Editing a minibinder against a DUF951 protein

The target was a DUF951 domain-containing protein from Chloroflexota, possibly one domain of a longer chain.

Target sequence: MAIIIDIGAKIQLKKPHPCGSYDWIVTRLGSDIGLLCVLCNRRIMLSRSQLDRRIKEIASNNQDSIAGE

Starting design, an 87-residue minibinder: GEIIEYLDEDYARLIKKLKSGSRLIVSLYQEKNSAVIGLLIIDKNGNRKYYEEPIKKSKFSKEEQKEIIRRYKRKMLKKYGLLHLLQ

The two are predicted to dock like this:
Amino acid sequence: MAIIIDIGAKIQLKKPHPCGSYDWIVTRLGSDIGLLCVLCNRRIMLSRSQLDRRIKEIASNNQDSIAGE
Amino acid sequence: GEIIEYLDEDYARLIKKLKSGSRLIVSLYQEKNSAVIGLLIIDKNGNRKYYEEPIKKSKFSKEEQKEIIRRYKRKMLKKYGLLHLLQ
């Protein structure tokens, strides 16, 4: 499945961060992807291939406040 | 006892059930250019304590993952004053 993500998107990974959380916010896009752990606020950088292997799903987050259009 | 799980080629963890009923989980979590060791303790009531130490190396063989996880388990339990949990 092709991965289409934007900064601010909430995503779930197949395996948890060591703190126990599966949920991440995308903070950076590029050749590498920046993620913020929702539970412990740890920031990590993954390659696109690492993310592709680990991603479970992308949550569409309408609470990104921009939906006021 | 201890169980070592290899969840992915770049994610391994050690799970130990402690005499108190708590679980100790020590994870090697690999990032792009680095890795972390995470120490997670979950007591029988579900309360969580989490500690994390960075490791600059990002690629580990399976043998290296096992060795590093066991070494950091003891090192981190000592650093955070938690060695008594191993009794």

The site on the target included a loop from Lys15 to Gly20, strand residues Asp32, Arg42 and Ile44 to Ser47, and the helical residues Gln50, Arg53 and Arg54. All structures and outcomes described here were computed, by predicting each complex and assessing its interface, and none was measured.

1. The first variant combined Y6D and Y29F. Binder Tyr6, in a loop, had no steady target contact, while Tyr29, on strand 3, lay against target His17, Pro18 and Ile44 and hydrogen-bonded to Arg54. Relative to the starting design, the variant was predicted to bind better, and both edits were kept. Phe29 retained the packing without the hydrogen bond. Asp6 formed a backbone hydrogen bond with target Lys15, which also gained a salt bridge to binder Asp8. Extra negative charge near that lysine may have helped, though this comparison did not separate the edits.

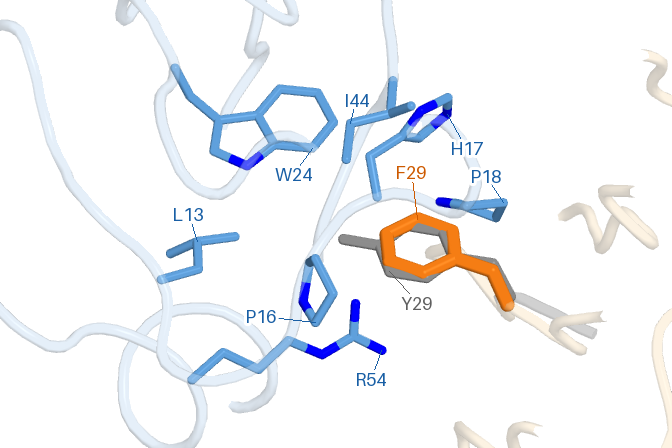
Y29F among target Pro16, His17, Pro18, Ile44 and Arg54, with the old side chain gray, the new one orange and target residues blue. The close-ups each come from a single predicted structure, whose polar contacts are dashed; the text goes by what most predictions agree on, which may be fewer bonds.

2. E31Q and R48V came together. Binder Glu31 touched target Ile44 and made a backbone hydrogen bond to Gln50, while binder Arg48 bonded to the backbone of target Cys19. Set against the running best, the variant's predicted affinity came out far behind. No reliable binding pose emerged, and either the lost acid or the lost arginine bond could have been responsible.

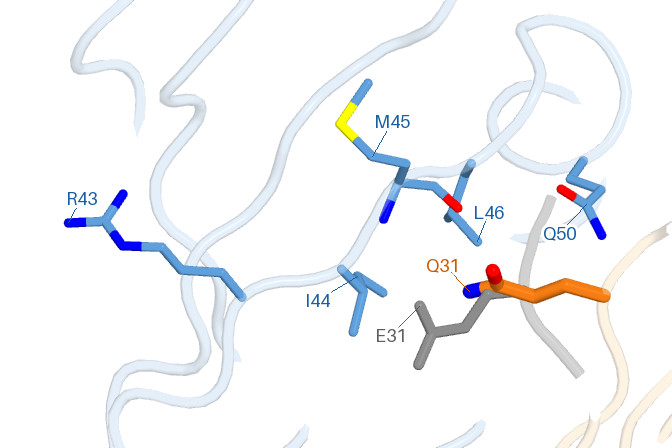
E31Q overlaid on the earlier pose, near target Ile44, Met45 and Gln50.

3. L40F replaced a strand 4 leucine that rested against target Cys19. With the running best as the baseline, the edit lowered predicted affinity. The binder could not be placed with confidence, perhaps because the larger, rigid ring fitted poorly beside the target loop.

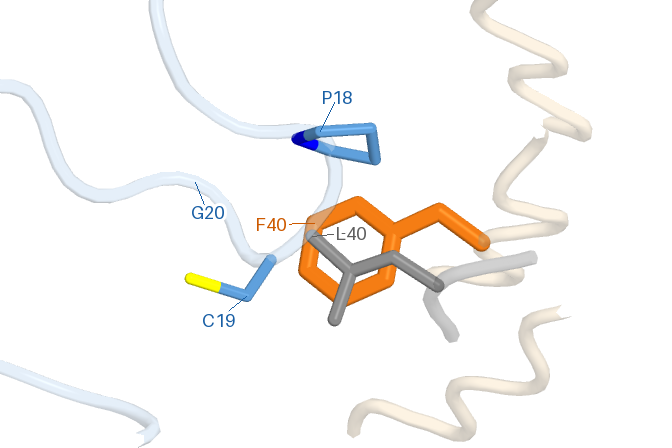
L40F beside target Pro18, Cys19 and Gly20.

4. K32M changed a loop lysine that formed a salt bridge with target Asp32 and lay along Met45, Leu46 and Ser47. The edit was predicted to be an improvement and was carried forward. Met32 kept the packing and a backbone hydrogen bond with target Met45, but lost the salt bridge and a backbone bond to Gln50. Elsewhere, binder Glu9, Phe29 and Val36 gained packing against target Arg53, Pro16 and Pro18, respectively. A flexible nonpolar chain apparently suited this surface better than a charged one.

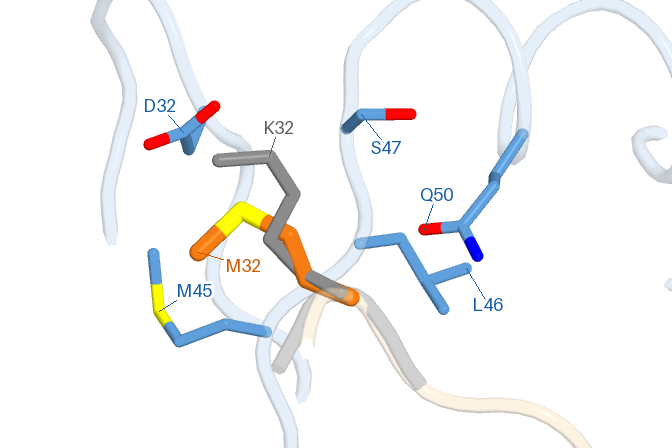
K32M beside target Asp32, Met45, Leu46 and Ser47.

5. V26T altered a strand 3 valine with no lasting target contact. Relative to the running best, it was expected to bind worse. Thr26 made no steady contact either, and small gains elsewhere did not explain the result. Its hydroxyl may have disturbed the binder's own packing.

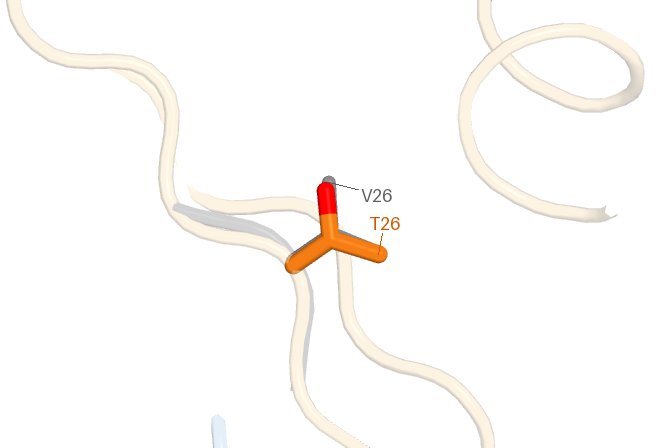
V26T, with no target residue close enough to draw.

6. D6Y restored the original tyrosine in place of the aspartate that touched target Lys15. The variant's computed affinity came out far behind that of the running best, and its pose was uncertain. This single reversal suggested that Asp6 had contributed in variant 1, plausibly through its charge.

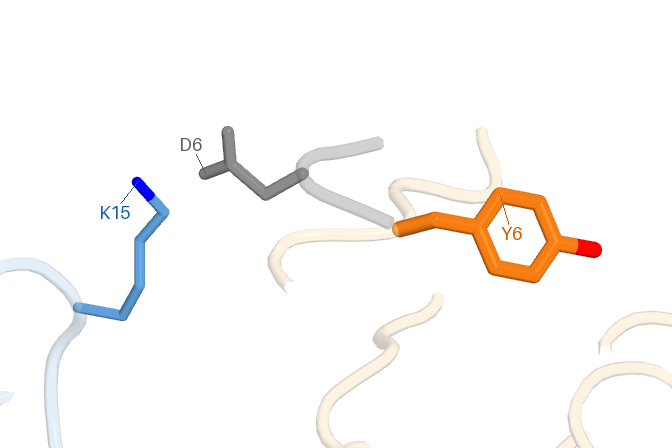
D6Y beside target Lys15.

7. D10Y was paired with Y50I. Binder Asp10 formed salt bridges with target Arg53 and Arg54, and binder Tyr50 covered target Pro18 and Cys19. Against the running best, the pair sharply lowered predicted affinity. No dependable complex was modelled, and the loss of charge pairing could not be separated from the loss of the ring at position 50.

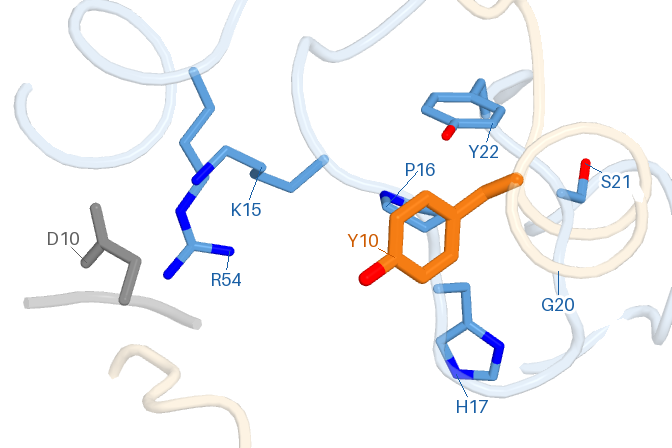
D10Y overlaid on the earlier pose, with target residues including Lys15, Pro16 and Arg54.

8. D8L replaced the loop aspartate that paired with target Lys15. It was predicted to be a large setback, and the binding pose became unclear. Leucine is similar in shape but uncharged, so the salt bridge probably mattered.

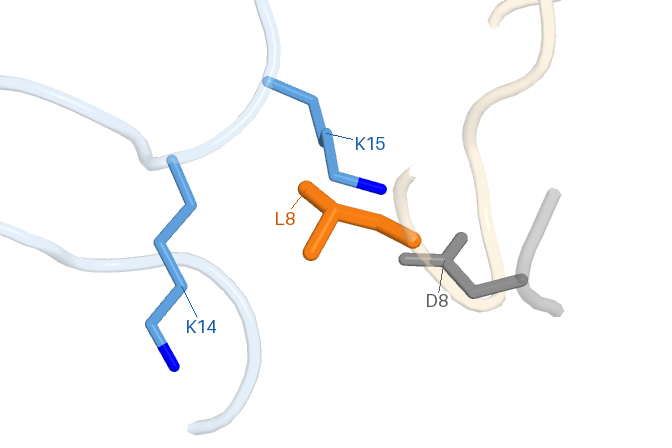
D8L overlaid on the earlier pose, near target Lys14 and Lys15.

9. D10W changed only the aspartate bridging target Arg53 and Arg54. Relative to the running best, it was predicted to bind much worse, with no trustworthy pose. Aromatic rings can stack against arginine, but here a bulky ring seemed a poor substitute for a compact acid, consistent with variant 7.

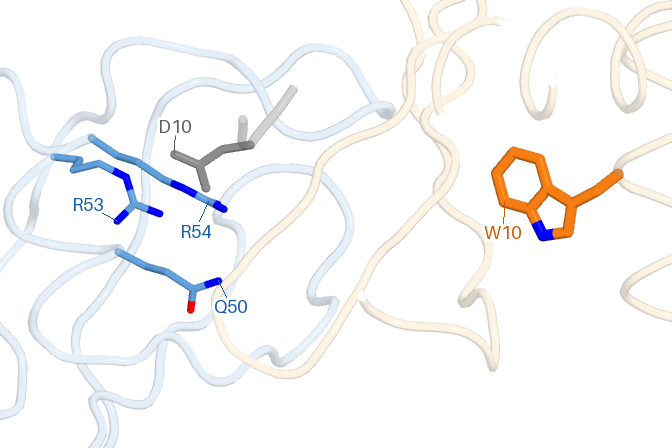
D10W overlaid on the earlier pose, near target Gln50, Arg53 and Arg54.

10. F29H accompanied M32K. Binder Phe29 nestled among target Pro16, His17, Pro18, Trp24 and Ile44, while binder Met32 lay against target Asp32 and Met45 to Ser47. The variant's modelled affinity came out far behind that of the running best, and its contacts could not be assigned. Both edits made packing residues more polar, and both may have contributed.

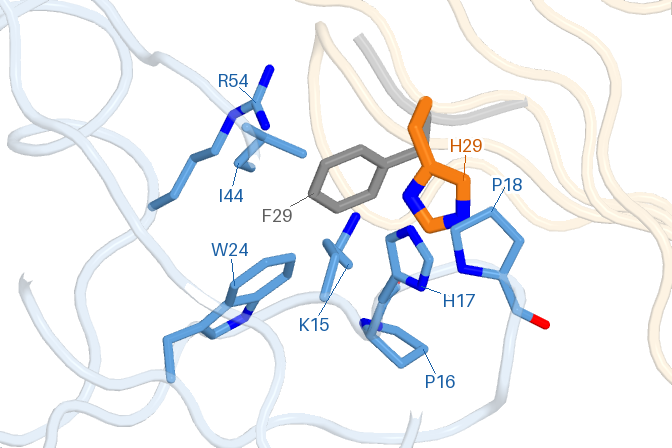
F29H overlaid on the earlier pose, among target Pro16, His17, Pro18, Trp24 and Ile44.

11. D6N was combined with E31D. Binder Asp6 contacted target Lys15, and binder Glu31 reached target Arg42 through a salt bridge, besides contacting Ile44 and Gln50. With the running best as the baseline, the pair greatly lowered predicted affinity. Asn6 had no steady contact, and binder Asp8 and Glu9 lost their salt bridges. Asp31 still touched target Ile44 but exchanged the Arg42 and Gln50 interactions for a hydrogen bond to the Met45 backbone. Neutralizing one acid or shortening the other could have weakened the charge pairing.

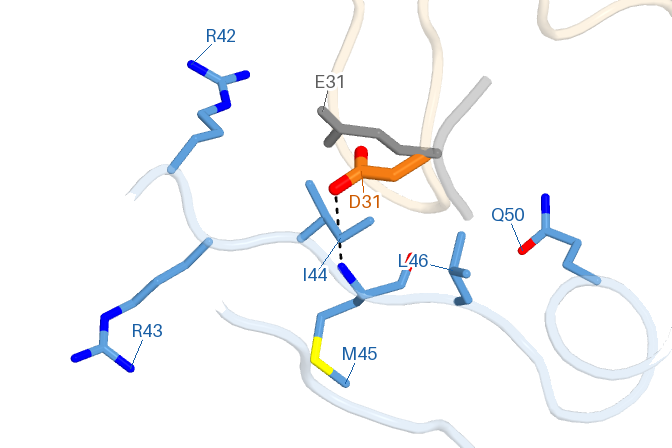
E31D beside target Arg42, Ile44, Met45 and Gln50.

12. Y11M and S27W were made together. Binder Tyr11 leaned on target Lys15 and Pro16, and binder Ser27 on target Pro18. The combination was predicted to be a major setback, leaving the binder without a well-defined placement. Tryptophan may have crowded the target loop, or methionine may have covered it less well than a flat ring.

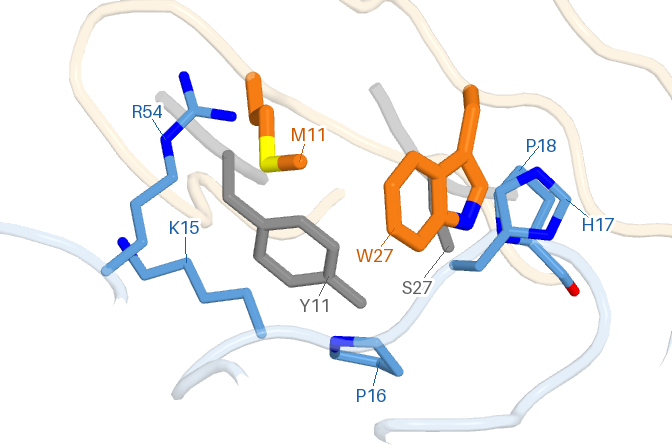
S27W and Y11M beside target Lys15, Pro16, His17 and Pro18.

13. F29N replaced the ring lying between the target loop, Trp24 and Ile44. Relative to the running best, it was expected to bind far worse, and no convincing pose was found. A small polar amide probably could not fill this largely nonpolar recess, which also fitted the result with histidine in variant 10.

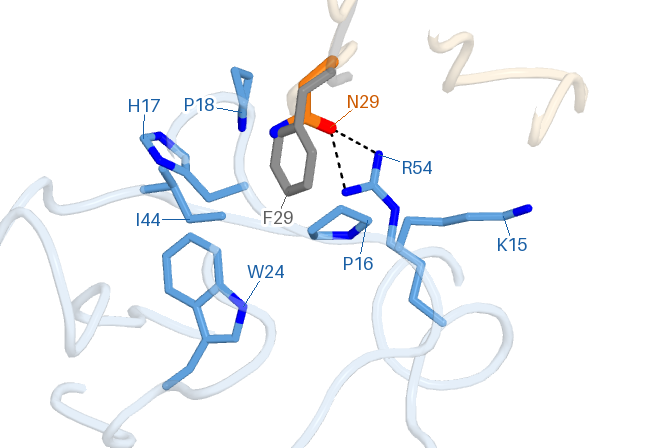
F29N among target Pro16, His17, Pro18, Trp24 and Ile44.

14. Q30V changed a strand 3 glutamine whose backbone hydrogen-bonded to target Arg54. Its predicted affinity came out ahead, and it became the running best. Val30 kept that bond, while binder Asp6 lost its backbone bond to target Lys15, so the contacts did not explain the gain. Valine favors strands and may have steadied the segment carrying binder Phe29.

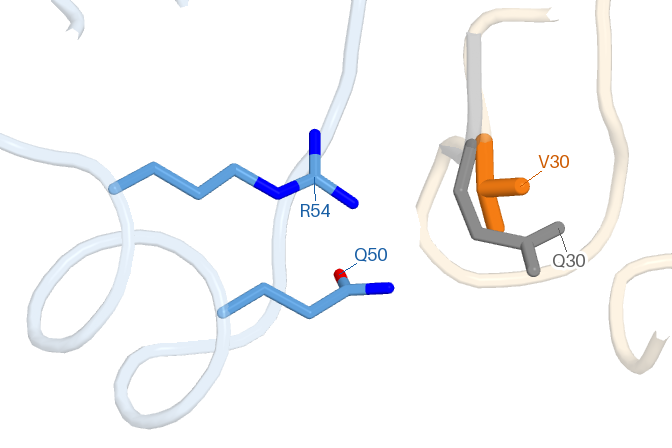
Q30V near target Gln50 and Arg54.

15. V36D replaced a strand 4 valine that touched target Pro18. Against the running best, it steeply lowered computed affinity. Asp36 formed a salt bridge with target Arg42 but gave up the proline contact. The new pair probably failed to repay the lost packing and the cost of stripping water from an acid.

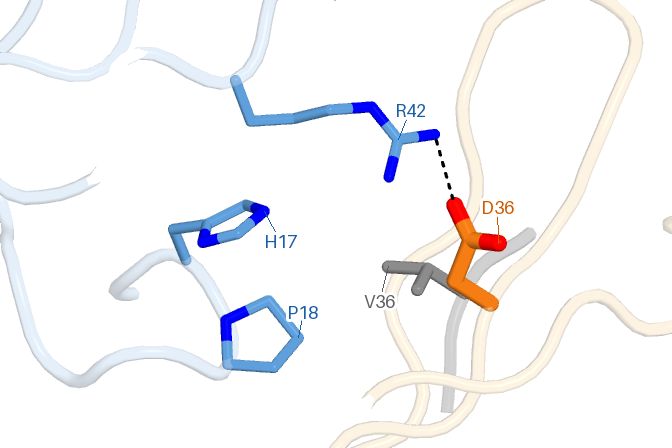
V36D beside target His17, Pro18 and Arg42.

16. I37V shortened a strand 4 isoleucine with no persistent target contact. It was predicted to be a wash and was not kept. Val37 also made no steady contact, so the missing methyl group seemed to matter little.

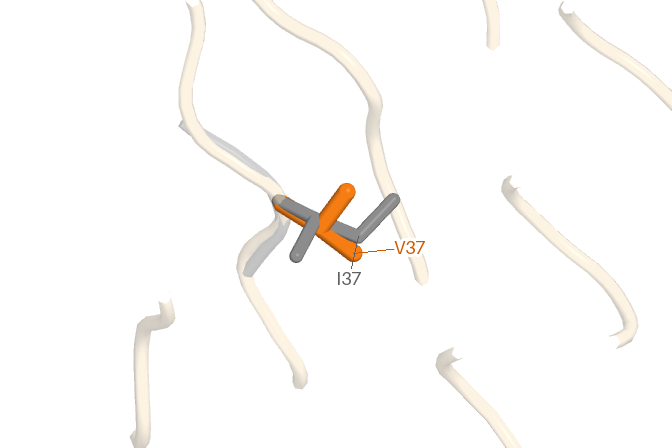
I37V, with no target residue near enough to show.

17. M32K was joined with V36D. Binder Met32 lay against target Asp32 and Met45 to Ser47, and binder Val36 against target Pro18. Relative to the running best, the variant was predicted to bind far worse. Lys32 and Asp36 formed salt bridges with target Asp32 and Arg42, respectively, but their packing against Met45 to Ser47 and Pro18 was gone. As variants 4 and 15 suggested, nonpolar contact seemed worth more than charge pairing at these positions.

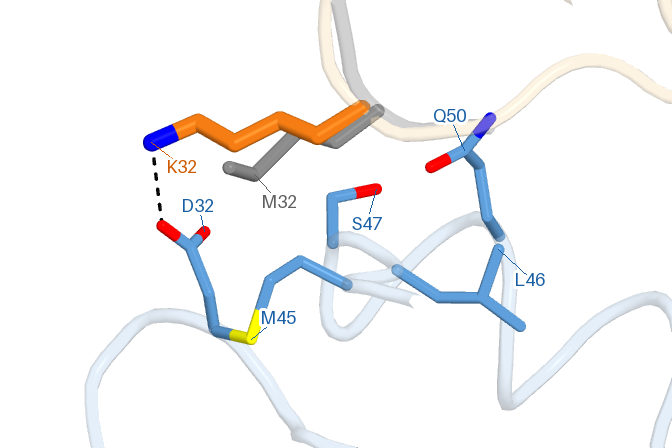
M32K beside target Asp32, Met45, Leu46 and Ser47.

The best design was variant 14, carrying Y6D, Y29F, Q30V and K32M. It was predicted to bind far better than the start, with a confidently modelled interface.

Final sequence: GEIIEDLDEDYARLIKKLKSGSRLIVSLFVEMNSAVIGLLIIDKNGNRKYYEEPIKKSKFSKEEQKEIIRRYKRKMLKKYGLLHLLQ

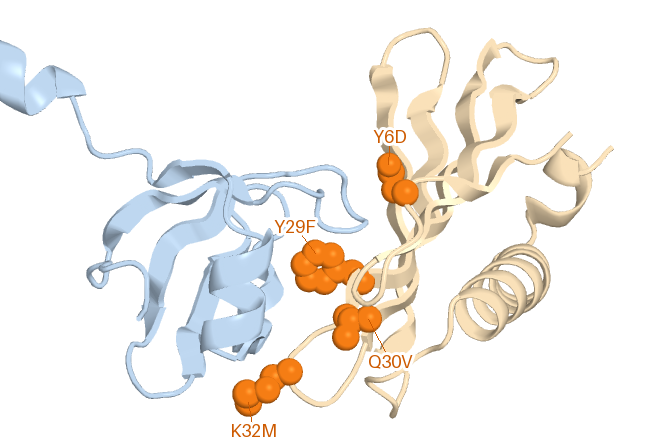
The final complex, with the target pale blue, the binder pale orange and side chains that differ from the start as orange spheres.

Overall, the predictions favored an acidic binder loop facing the target's basic residues: Asp8 for Lys15, Glu9 for Arg53, and Asp10 for Arg53 and Arg54. Aspartate was also preferred at binder position 6, although it held no steady contact in the final complex. For packing, they favored binder Phe29 between the target loop and Ile44, binder Val36 against target Pro18, and binder Met32 along target Met45 to Ser47, with a strand-forming valine at binder position 30. Binder Tyr11, Ser27, Glu31, Arg48 and Tyr50 also lined the interface, but were edited only in pairs, so their individual importance remained open. The predictions argued against removing the acids at binder positions 6, 8 and 10, adding bulk at 40, or making 26, 29, 32 or 36 polar, even where a salt bridge could be gained.